# Fitting a helical minibinder to LptE

The starting design was a 78-residue minibinder with two helices set against LptE, the LPS-assembly lipoprotein of a Rhodobiaceae bacterium. All structures and binding outcomes here come from computation, not experiment.

Target sequence: MSLSNKNTHIMLVLVFLFSSGCSFKPLYSDHNQISNNTILKEIYIPPADKRINQIIRNELIEFISSDVNNINSALHLNFQTTLDKKDLLLNSKGKANHSQITITVDYQIFKVGEYRELLYSNKIIVSNSYANWQSEFNNSRSEIKTNNIIAKEIAKKISNQINLHFIK

Starting binder sequence: HHLLRAILREILLRELRLLIYMVVARQESIAINREKVADPSVPEEERRGFRRDIVIFQRSIREIRRQIRETIRQIRAV

Predicted structure:
């Protein structure tokens, strides 16, 4: 039985092209979204001042695969974040605490021309946790890693929501 | 096949444009972070975070530039 050739010859050709001509280290994992999202490759995502928003923006560019960063673009993606950190209950015998980070993102896609028209908006909430240790240095590194993981998941979810909405 | 090579070239060219944009976006972040580091109204703890992120973004740019070079090599091999 065929496995990856159950579809058109185009699908099989694309798989071979990636396999035979590509690197042994994938450059990014979501390359196949590009072919279905012609309108999204022109979406402008403004630079951000907040550190977490810079990380989210970088991940969004990768997942959406926008190849045009132009403020004059007809589509703009704006977003606002809220970060909440909650310490989970302390164990009593020297075992590590956990901290939970929750990042909430409200985002909007505008069509920009004579007027700004809201085309779509949604909210994403992602939580993750890390163990607290007695070392402030290790806790800071764990927090940064957790923020990066959350930002990547947020960007992936936003990209999926946008793709689902704009496939039509 | 000429059609297969043309399809591969377009895929690689689009990947190249994306990688270039990823570099530009990180350069924009670095510029913003340098302004935040130089701003005395920004608390020192926040300035330390911005400095650390500059280093991270610079390392990311070097890695992405390596990927750009590899992608260009692949385009030329088509």
């Amino acid at each position: 039985m065929s496995l990856s050739n159950k579809n058109t010859h185009i699908m099989l050709v694309l798989v071979f092209l990636f396999s035979s001509g590509c690197s042994f280290k994938p450059l990014y994992s979501d390359h196949n979204q590009i072919s279905n999202n012609t309108i999204l490759k022109e979406i402008y995502i403004p630079p951000a001042d907040k550190r977490i928003n810079q990380i989210i923006r970088n991940e969004l560019i990768e997942f959406i695969s926008s190849d045009v960063n132009n403020i004059n673009s007809a589509l703009h993606l704006n977003f606002q974040t809220t970060l909440d950190k909650k310490d989970l209950l302390l164990n009593s015998k020297g075992k590590a605490n956990h901290s939970q980070i929750t990042i909430t993102v409200d985002y909007q896609i505008f069509k920009v021309g004579e007027y700004r028209e809201l085309l779509y908006s949604n909210k994403i909430i992602v939580s993750n946790s890390y163990a607290n240790w007695q070392s402030e240095f290790n806790n800071s590194r764990s927090e940064i890693k957790t923020n990066n993981i959350i930002a990547k998941e947020i960007a992936k979810k936003i990209s999926n929501q946008i793709n689902l909405h704009f496939i039509k | 096949h000429h059609l297969l090579r043309a399809i591969l070239r377009e895929i690689l060219l689009r990947e190249l444009r994306l990688l270039i944009y990823m570099v530009v976006a990180r350069q924009e972040s670095i510029a913003i972070n340098r302004e935040k580091v130089a701003d005395p109204s920004v608390p020192e703890e926040e300035r330390r975070g911005f400095r650390r992120d500059i280093v991270i973004f610079q390392r990311s740019i070097r890695e992405i530039r390596r990927q750009i070079r590899e992608t260009i090599r692949q385009i030329r091999a088509v």

The binder's first helix lay along the target helix carrying Q54, R57, N58, I61 and E62, and reached the loops at either end, around D49 and S65 to N69. Its second helix mainly met the target's R51 and Q54.

## The edges of the interface

Step 1 was E15→N/E28→L/R52→V. The binder's E15 had rested against target Y28, its E28 had formed a salt bridge with target R57 and a hydrogen bond with N69, and its R52 had touched target I144, close to the like-charged R51. The variant's predicted grip loosened sharply. The binder shifted, leaving N15 without a steady partner, L28 against target P47 and V52 still at I144. Leucine cannot make glutamate's polar bonds, a plausible cost, though the changes were not tested separately.

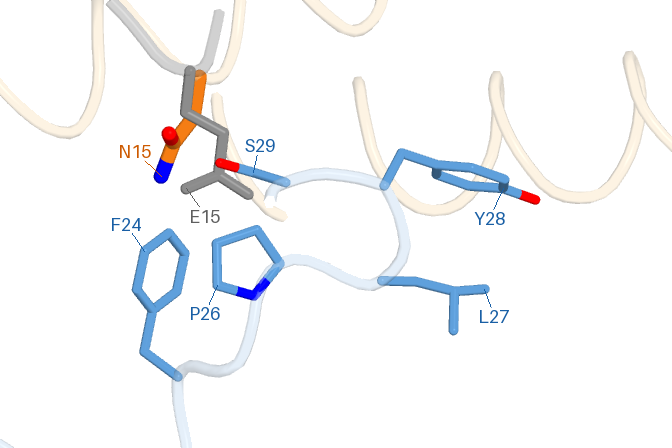
E15→N near target P26, L27 and Y28, with the old side chain gray, the new one orange and target residues blue. The close-ups each come from a single predicted structure, whose polar contacts are dashed; the description keeps to bonds found in a majority of the models.

Step 2 was L18→R/Y21→L/F50→Y. Binder L18 had touched target Y28 and S65, and F50 had touched R51. Binder Y21 had lain against target I61, S66, D67 and N69, hydrogen-bonding to the last. The changes rendered the binder about equally potent in the prediction, and were not kept. In a shifted pose, R18 formed a salt bridge with target E62, L21 met D67 and V68, and Y50 added a hydrogen bond to D49's backbone. Gains and losses may have cancelled.

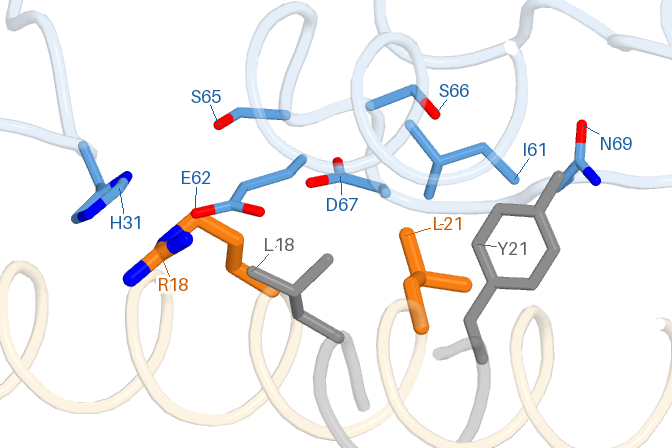
Y21→L and L18→R beside target I61, E62, S65, D67 and N69.

Step 3 changed only the binder's tyrosine at that loop, with Y21→Q. Adding it was expected to make binding little different, so the starting design stayed. Q21 hydrogen-bonded to the backbone of target D67, while binder R17 lost its salt bridge to that residue as the pose moved. The loop apparently did not require an aromatic ring.

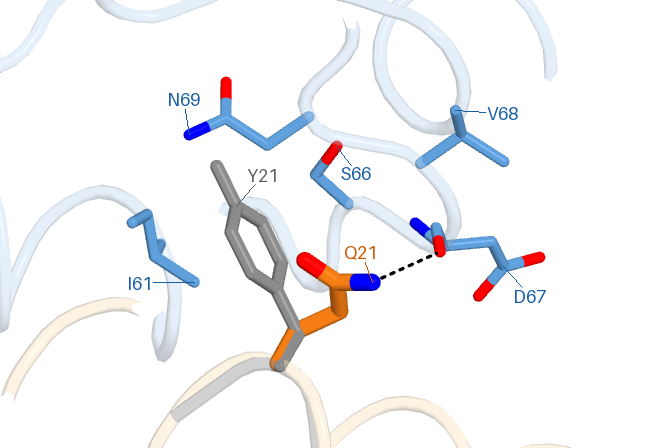
Y21→Q near target S66, D67 and N69, with the old binder laid onto the new pose.

## Along the target helix

Step 4 was E15→R/R26→L/S29→Q, at binder positions that had touched target Y28, N58 and Q54, respectively. In silico, affinity fell far below that of the best design so far. The variant could not be placed reliably, so there were no contacts to single out a cause.

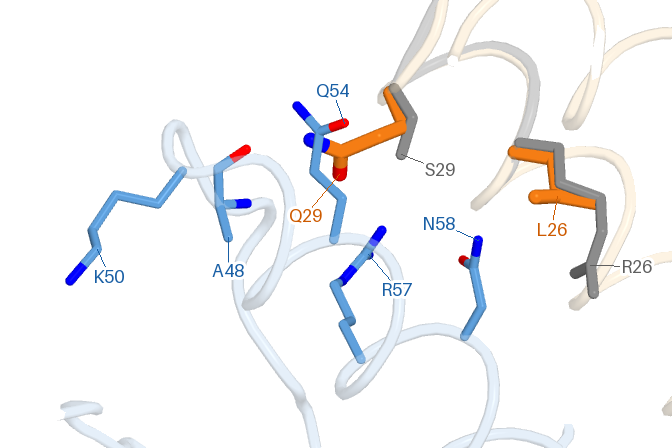
R26→L and S29→Q near target Q54 and N58, overlaid on the earlier pose.

Step 5 was R17→W/E28→N/F57→Y. Binder R17 and E28 had formed salt bridges with target D67 and R57, and binder F57 had leaned on Q54. The modelled grip loosened greatly. The binder moved, with W17 meeting target L17 and F18, N28 hydrogen-bonding to target R57, and Y57 to Q54. Those neutral contacts may have been poor compensation for the charge pairs, and binder Y21 also lost target N69.

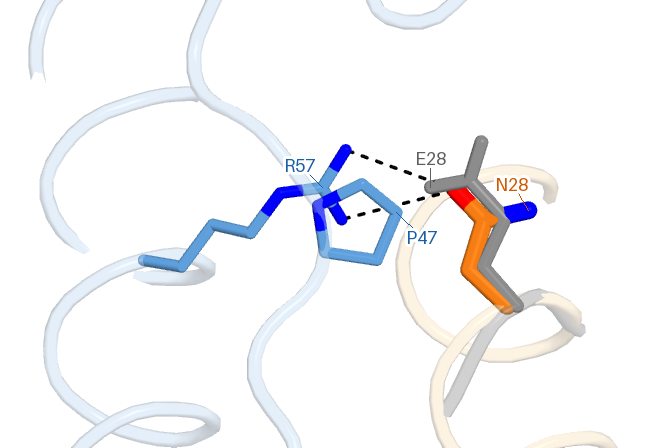
E28→N near target P47 and R57, with the old binder laid onto the new pose.

Step 6, R26→H, replaced just the binder arginine lying against target N58. It rendered the binder far less potent in the prediction, with no dependable placement. Histidine is shorter and usually uncharged, so arginine's reach or charged tip may matter here.

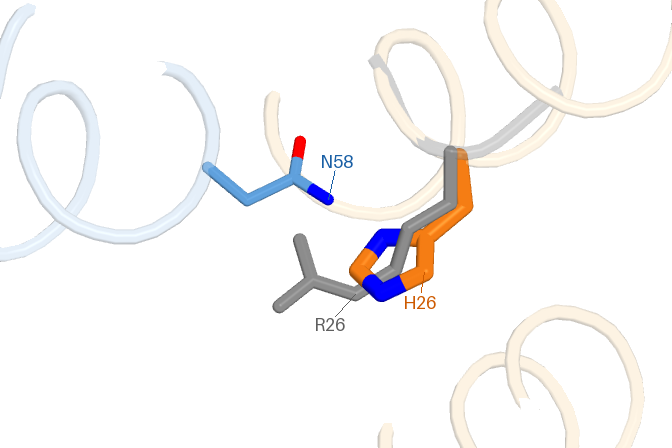
R26→H beside target N58, overlaid on the earlier pose.

## Around the target's P47 to R51 stretch

Step 7 was K36→R, where the binder's lysine had touched target D49. Adding it was predicted to make binding much weaker, and the bound arrangement became uncertain. The charge was unchanged, so perhaps arginine's broader tip fitted poorly, but no contacts were available to confirm that.

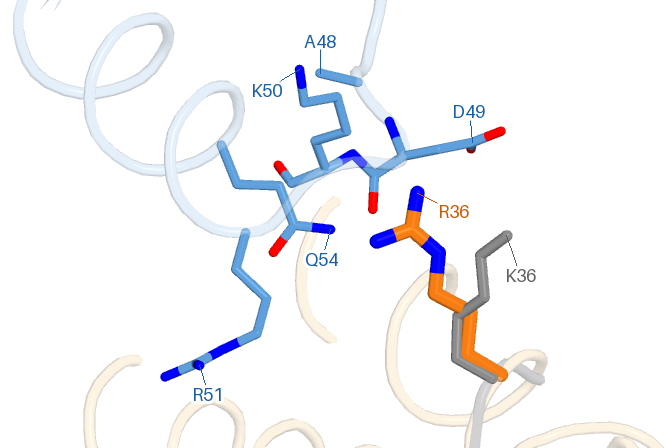
K36→R near target D49, K50 and R51, overlaid on the earlier pose.

Step 8, E28→P, replaced the binder glutamate bonded to target R57 and N69. Computed affinity declined steeply from the best design so far, and no convincing complex emerged. Proline cannot supply those bonds and tends to disrupt helices, so either effect could have contributed.

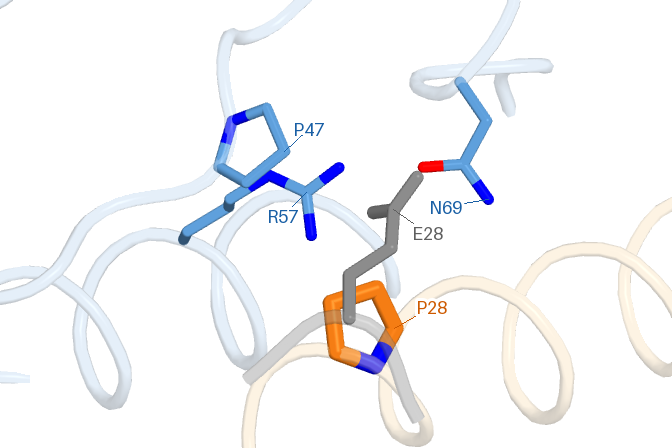
E28→P with target P47, R57 and N69.

Step 9 was I7→L/A25→V/E28→Q. Binder I7 had no steady target contact, A25 had only grazed target R57, N58 and I61, and E28 had held R57 and N69. The predicted grip loosened. L7 remained unengaged, V25 pressed against target R57 and I61, and Q28 hydrogen-bonded to both of glutamate's partners without its charge. Binder Y21 lost its hydrogen bond to N69, and binder S29 lost Q54. Valine's extra bulk may have disturbed the fit, but its effect was not isolated.

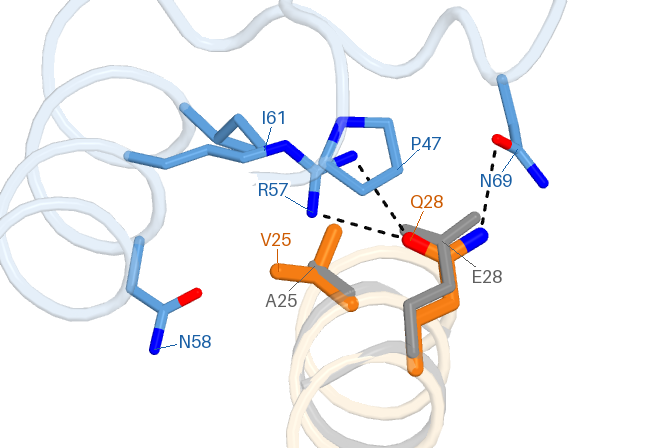
E28→Q and A25→V facing target R57, N58, I61 and N69.

Step 10 was L19→I/E28→Q/D53→N. Binder L19 had no regular partner, while E28 and D53 had formed salt bridges with target R57 and R51. The changes rendered the binder far less potent in the model, leaving its position unresolved. Neutralizing both acids opposite these arginines may have removed too much attraction.

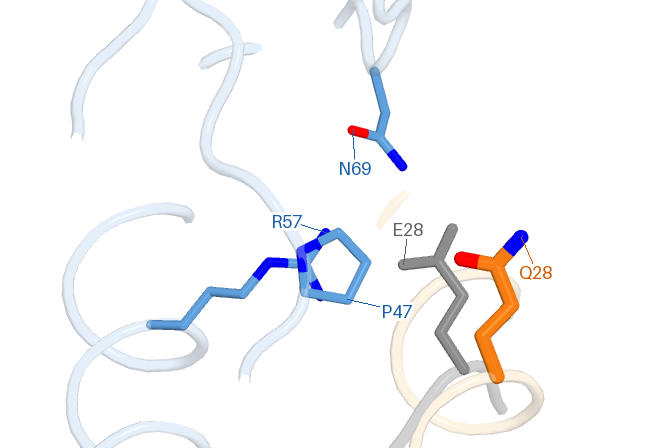
E28→Q near target P47, R57 and N69, overlaid on the earlier pose.

Step 11 was R26→Y/F50→Q/F57→H, at binder residues that had rested against target N58, R51 and Q54, respectively. Adding these was expected to make binding much weaker, and no trustworthy pose was found. Losing R26 might have sufficed, given step 6, but both phenylalanines were gone too.

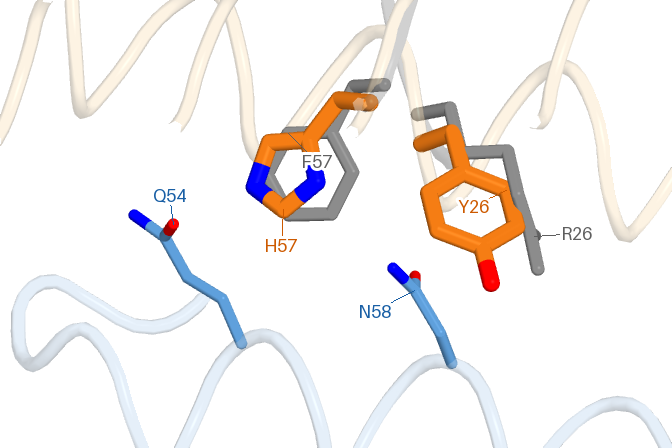
R26→Y and F57→H near target Q54 and N58, overlaid on the earlier pose.

Step 12, F50→L, changed only the binder ring next to target R51. In silico, affinity dropped far below the best design so far, without a reliable docking position. An aromatic face can interact favorably with arginine's positive charge. That could explain why tyrosine was tolerated within step 2 while leucine was not.

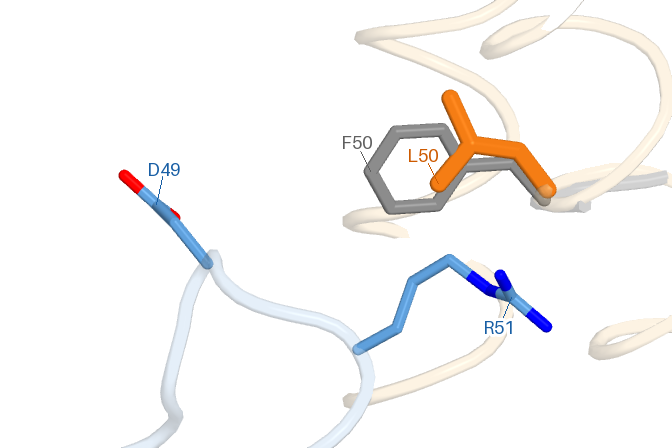
F50→L beside target D49 and R51, overlaid on the earlier pose.

## From the target's Q54 to its N69 loop

Step 13 was S29→N, where the binder's serine had touched target Q54. The predicted grip tightened, and this became the best design so far. N29 kept the Q54 contact and added a hydrogen bond to target N58. Its amide probably reached a partner that serine was too short to engage.

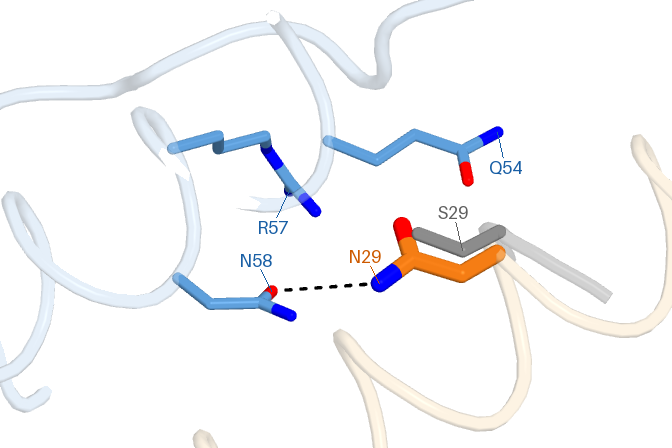
S29→N with target Q54, R57 and N58.

Step 14 added L18→R/V24→L/E28→Q to that design. Binder L18 had now been touching target I61, V24 had just brushed N69, and E28 had still held target R57 and N69. The changes rendered the binder more potent in the prediction and were all carried forward.

In a shifted pose, R18 formed a salt bridge with target E62 and touched S65, while L24 nestled against V68. Q28 also met target V68, hydrogen-bonding to its backbone as well as to R57 and N69. Binder R17 reached the backbone of target S65, though it also sat against the like-charged K41. A closer fit to this loop may explain the gain. No single change can take the credit, and both L18→R and E28→Q had appeared in combinations that brought no benefit.

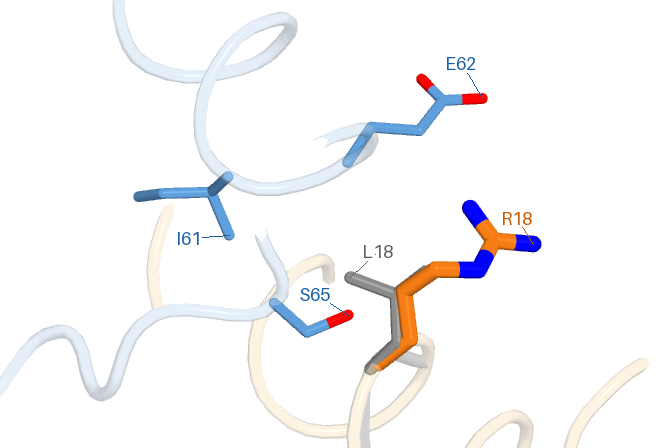
L18→R near target I61, E62 and S65, with the old binder laid onto the new pose.

Step 15 was Y21→K. The binder's tyrosine had by now settled against target S66, D67 and V68, with a hydrogen bond to D67. Adding lysine was predicted to make binding weaker, and it was dropped. K21 bonded to the backbone of target S65 instead, the pose moved, and binder R17 left S65 and K41. Since neutral replacements had been tolerated in the starting design, another positive charge near binder R17 and R18 may have been the trouble, or the new pose may have depended more on tyrosine.

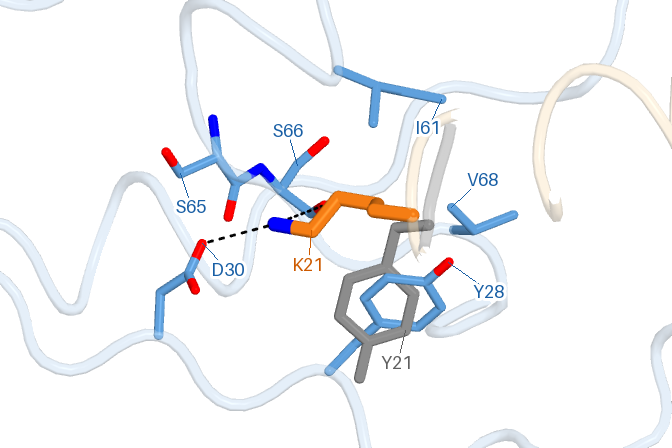
Y21→K near target S65, S66 and V68, with the old binder laid onto the new pose.

Step 16, N33→R, replaced the binder asparagine hydrogen-bonded to target Q54. Computed affinity declined sharply from the best design so far, and the binder had no clear placement. A long, positive side chain probably suited this spot poorly, with the target's R51 nearby.

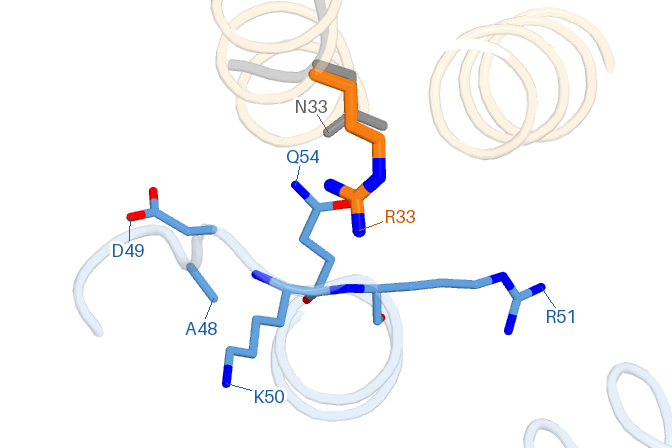
N33→R near target D49, R51 and Q54, overlaid on the earlier pose.

Step 17 was R14→Y/R26→K/D53→N. Binder R14 had skimmed target K41, R26 had lain against N58, and D53 had formed a salt bridge with R51. The modelled grip loosened greatly, and no credible pose remained. Lysine preserved the charge at position 26, but the accompanying changes, including the loss of D53's charge, obscured whether it could replace arginine.

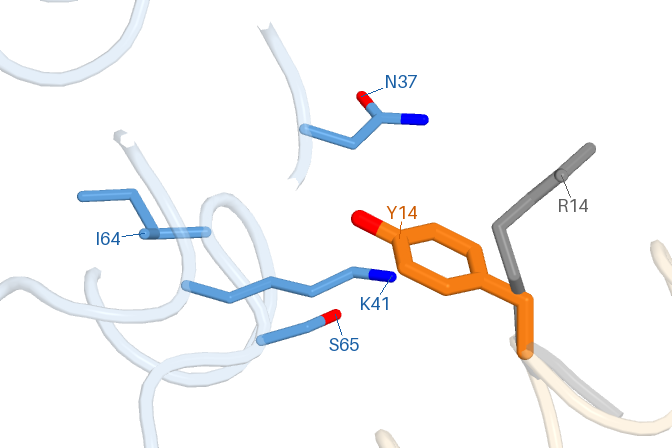
R14→Y near target N37, K41 and S65, overlaid on the earlier pose.

## The whole interface

The best design overall came from step 14 and carried L18→R/V24→L/E28→Q/S29→N. It was predicted to bind far better than the start, with a confidently modelled interface.

Final binder sequence: HHLLRAILREILLRELRRLIYMVLARQQNIAINREKVADPSVPEEERRGFRRDIVIFQRSIREIRRQIRETIRQIRAV

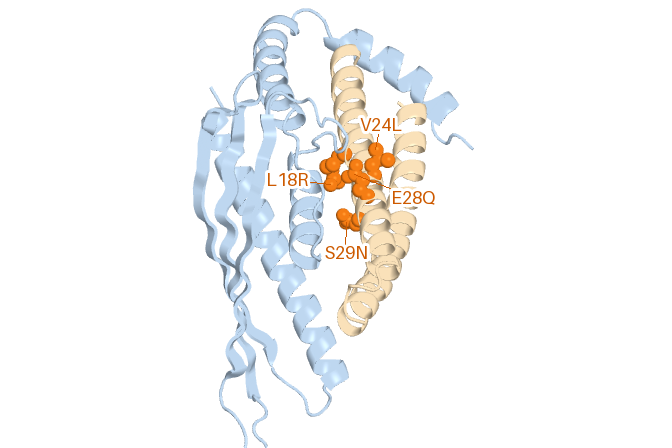
The final complex, with the target pale blue, the binder pale orange and the changed side chains as orange spheres.

## What LptE wants from a binder

Along the target helix, the predictions favor well-sized polar side chains: asparagine at binder position 29 for target Q54 and N58, asparagine at 33 for Q54, and arginine at 26 against N58. Single changes support each choice. Binder M22 and F57 add packing against target E62 and Q54, though neither was tested alone.

Near the target's D49 and R51, the predictions favor lysine at binder position 36 and an aromatic ring at 50, although F50 was not among the final steady contacts. Aspartate at 53 complements target R51, but was only ever changed alongside other residues.

Toward the target's E62 and its S65 to N69 loop, they favor binder R18, L24 and Q28 as a set, with R17 and Y21 retained. Together these offer a positive charge for E62, a hydrophobic surface for V68, and hydrogen bonds to target R57 and the loop.

The choices to avoid, by these predictions, are lysine at binder position 21, histidine at 26, proline at 28, arginine at 33 or 36, and leucine at 50. Even a swap that preserves charge or hydrophobicity can be costly against this surface.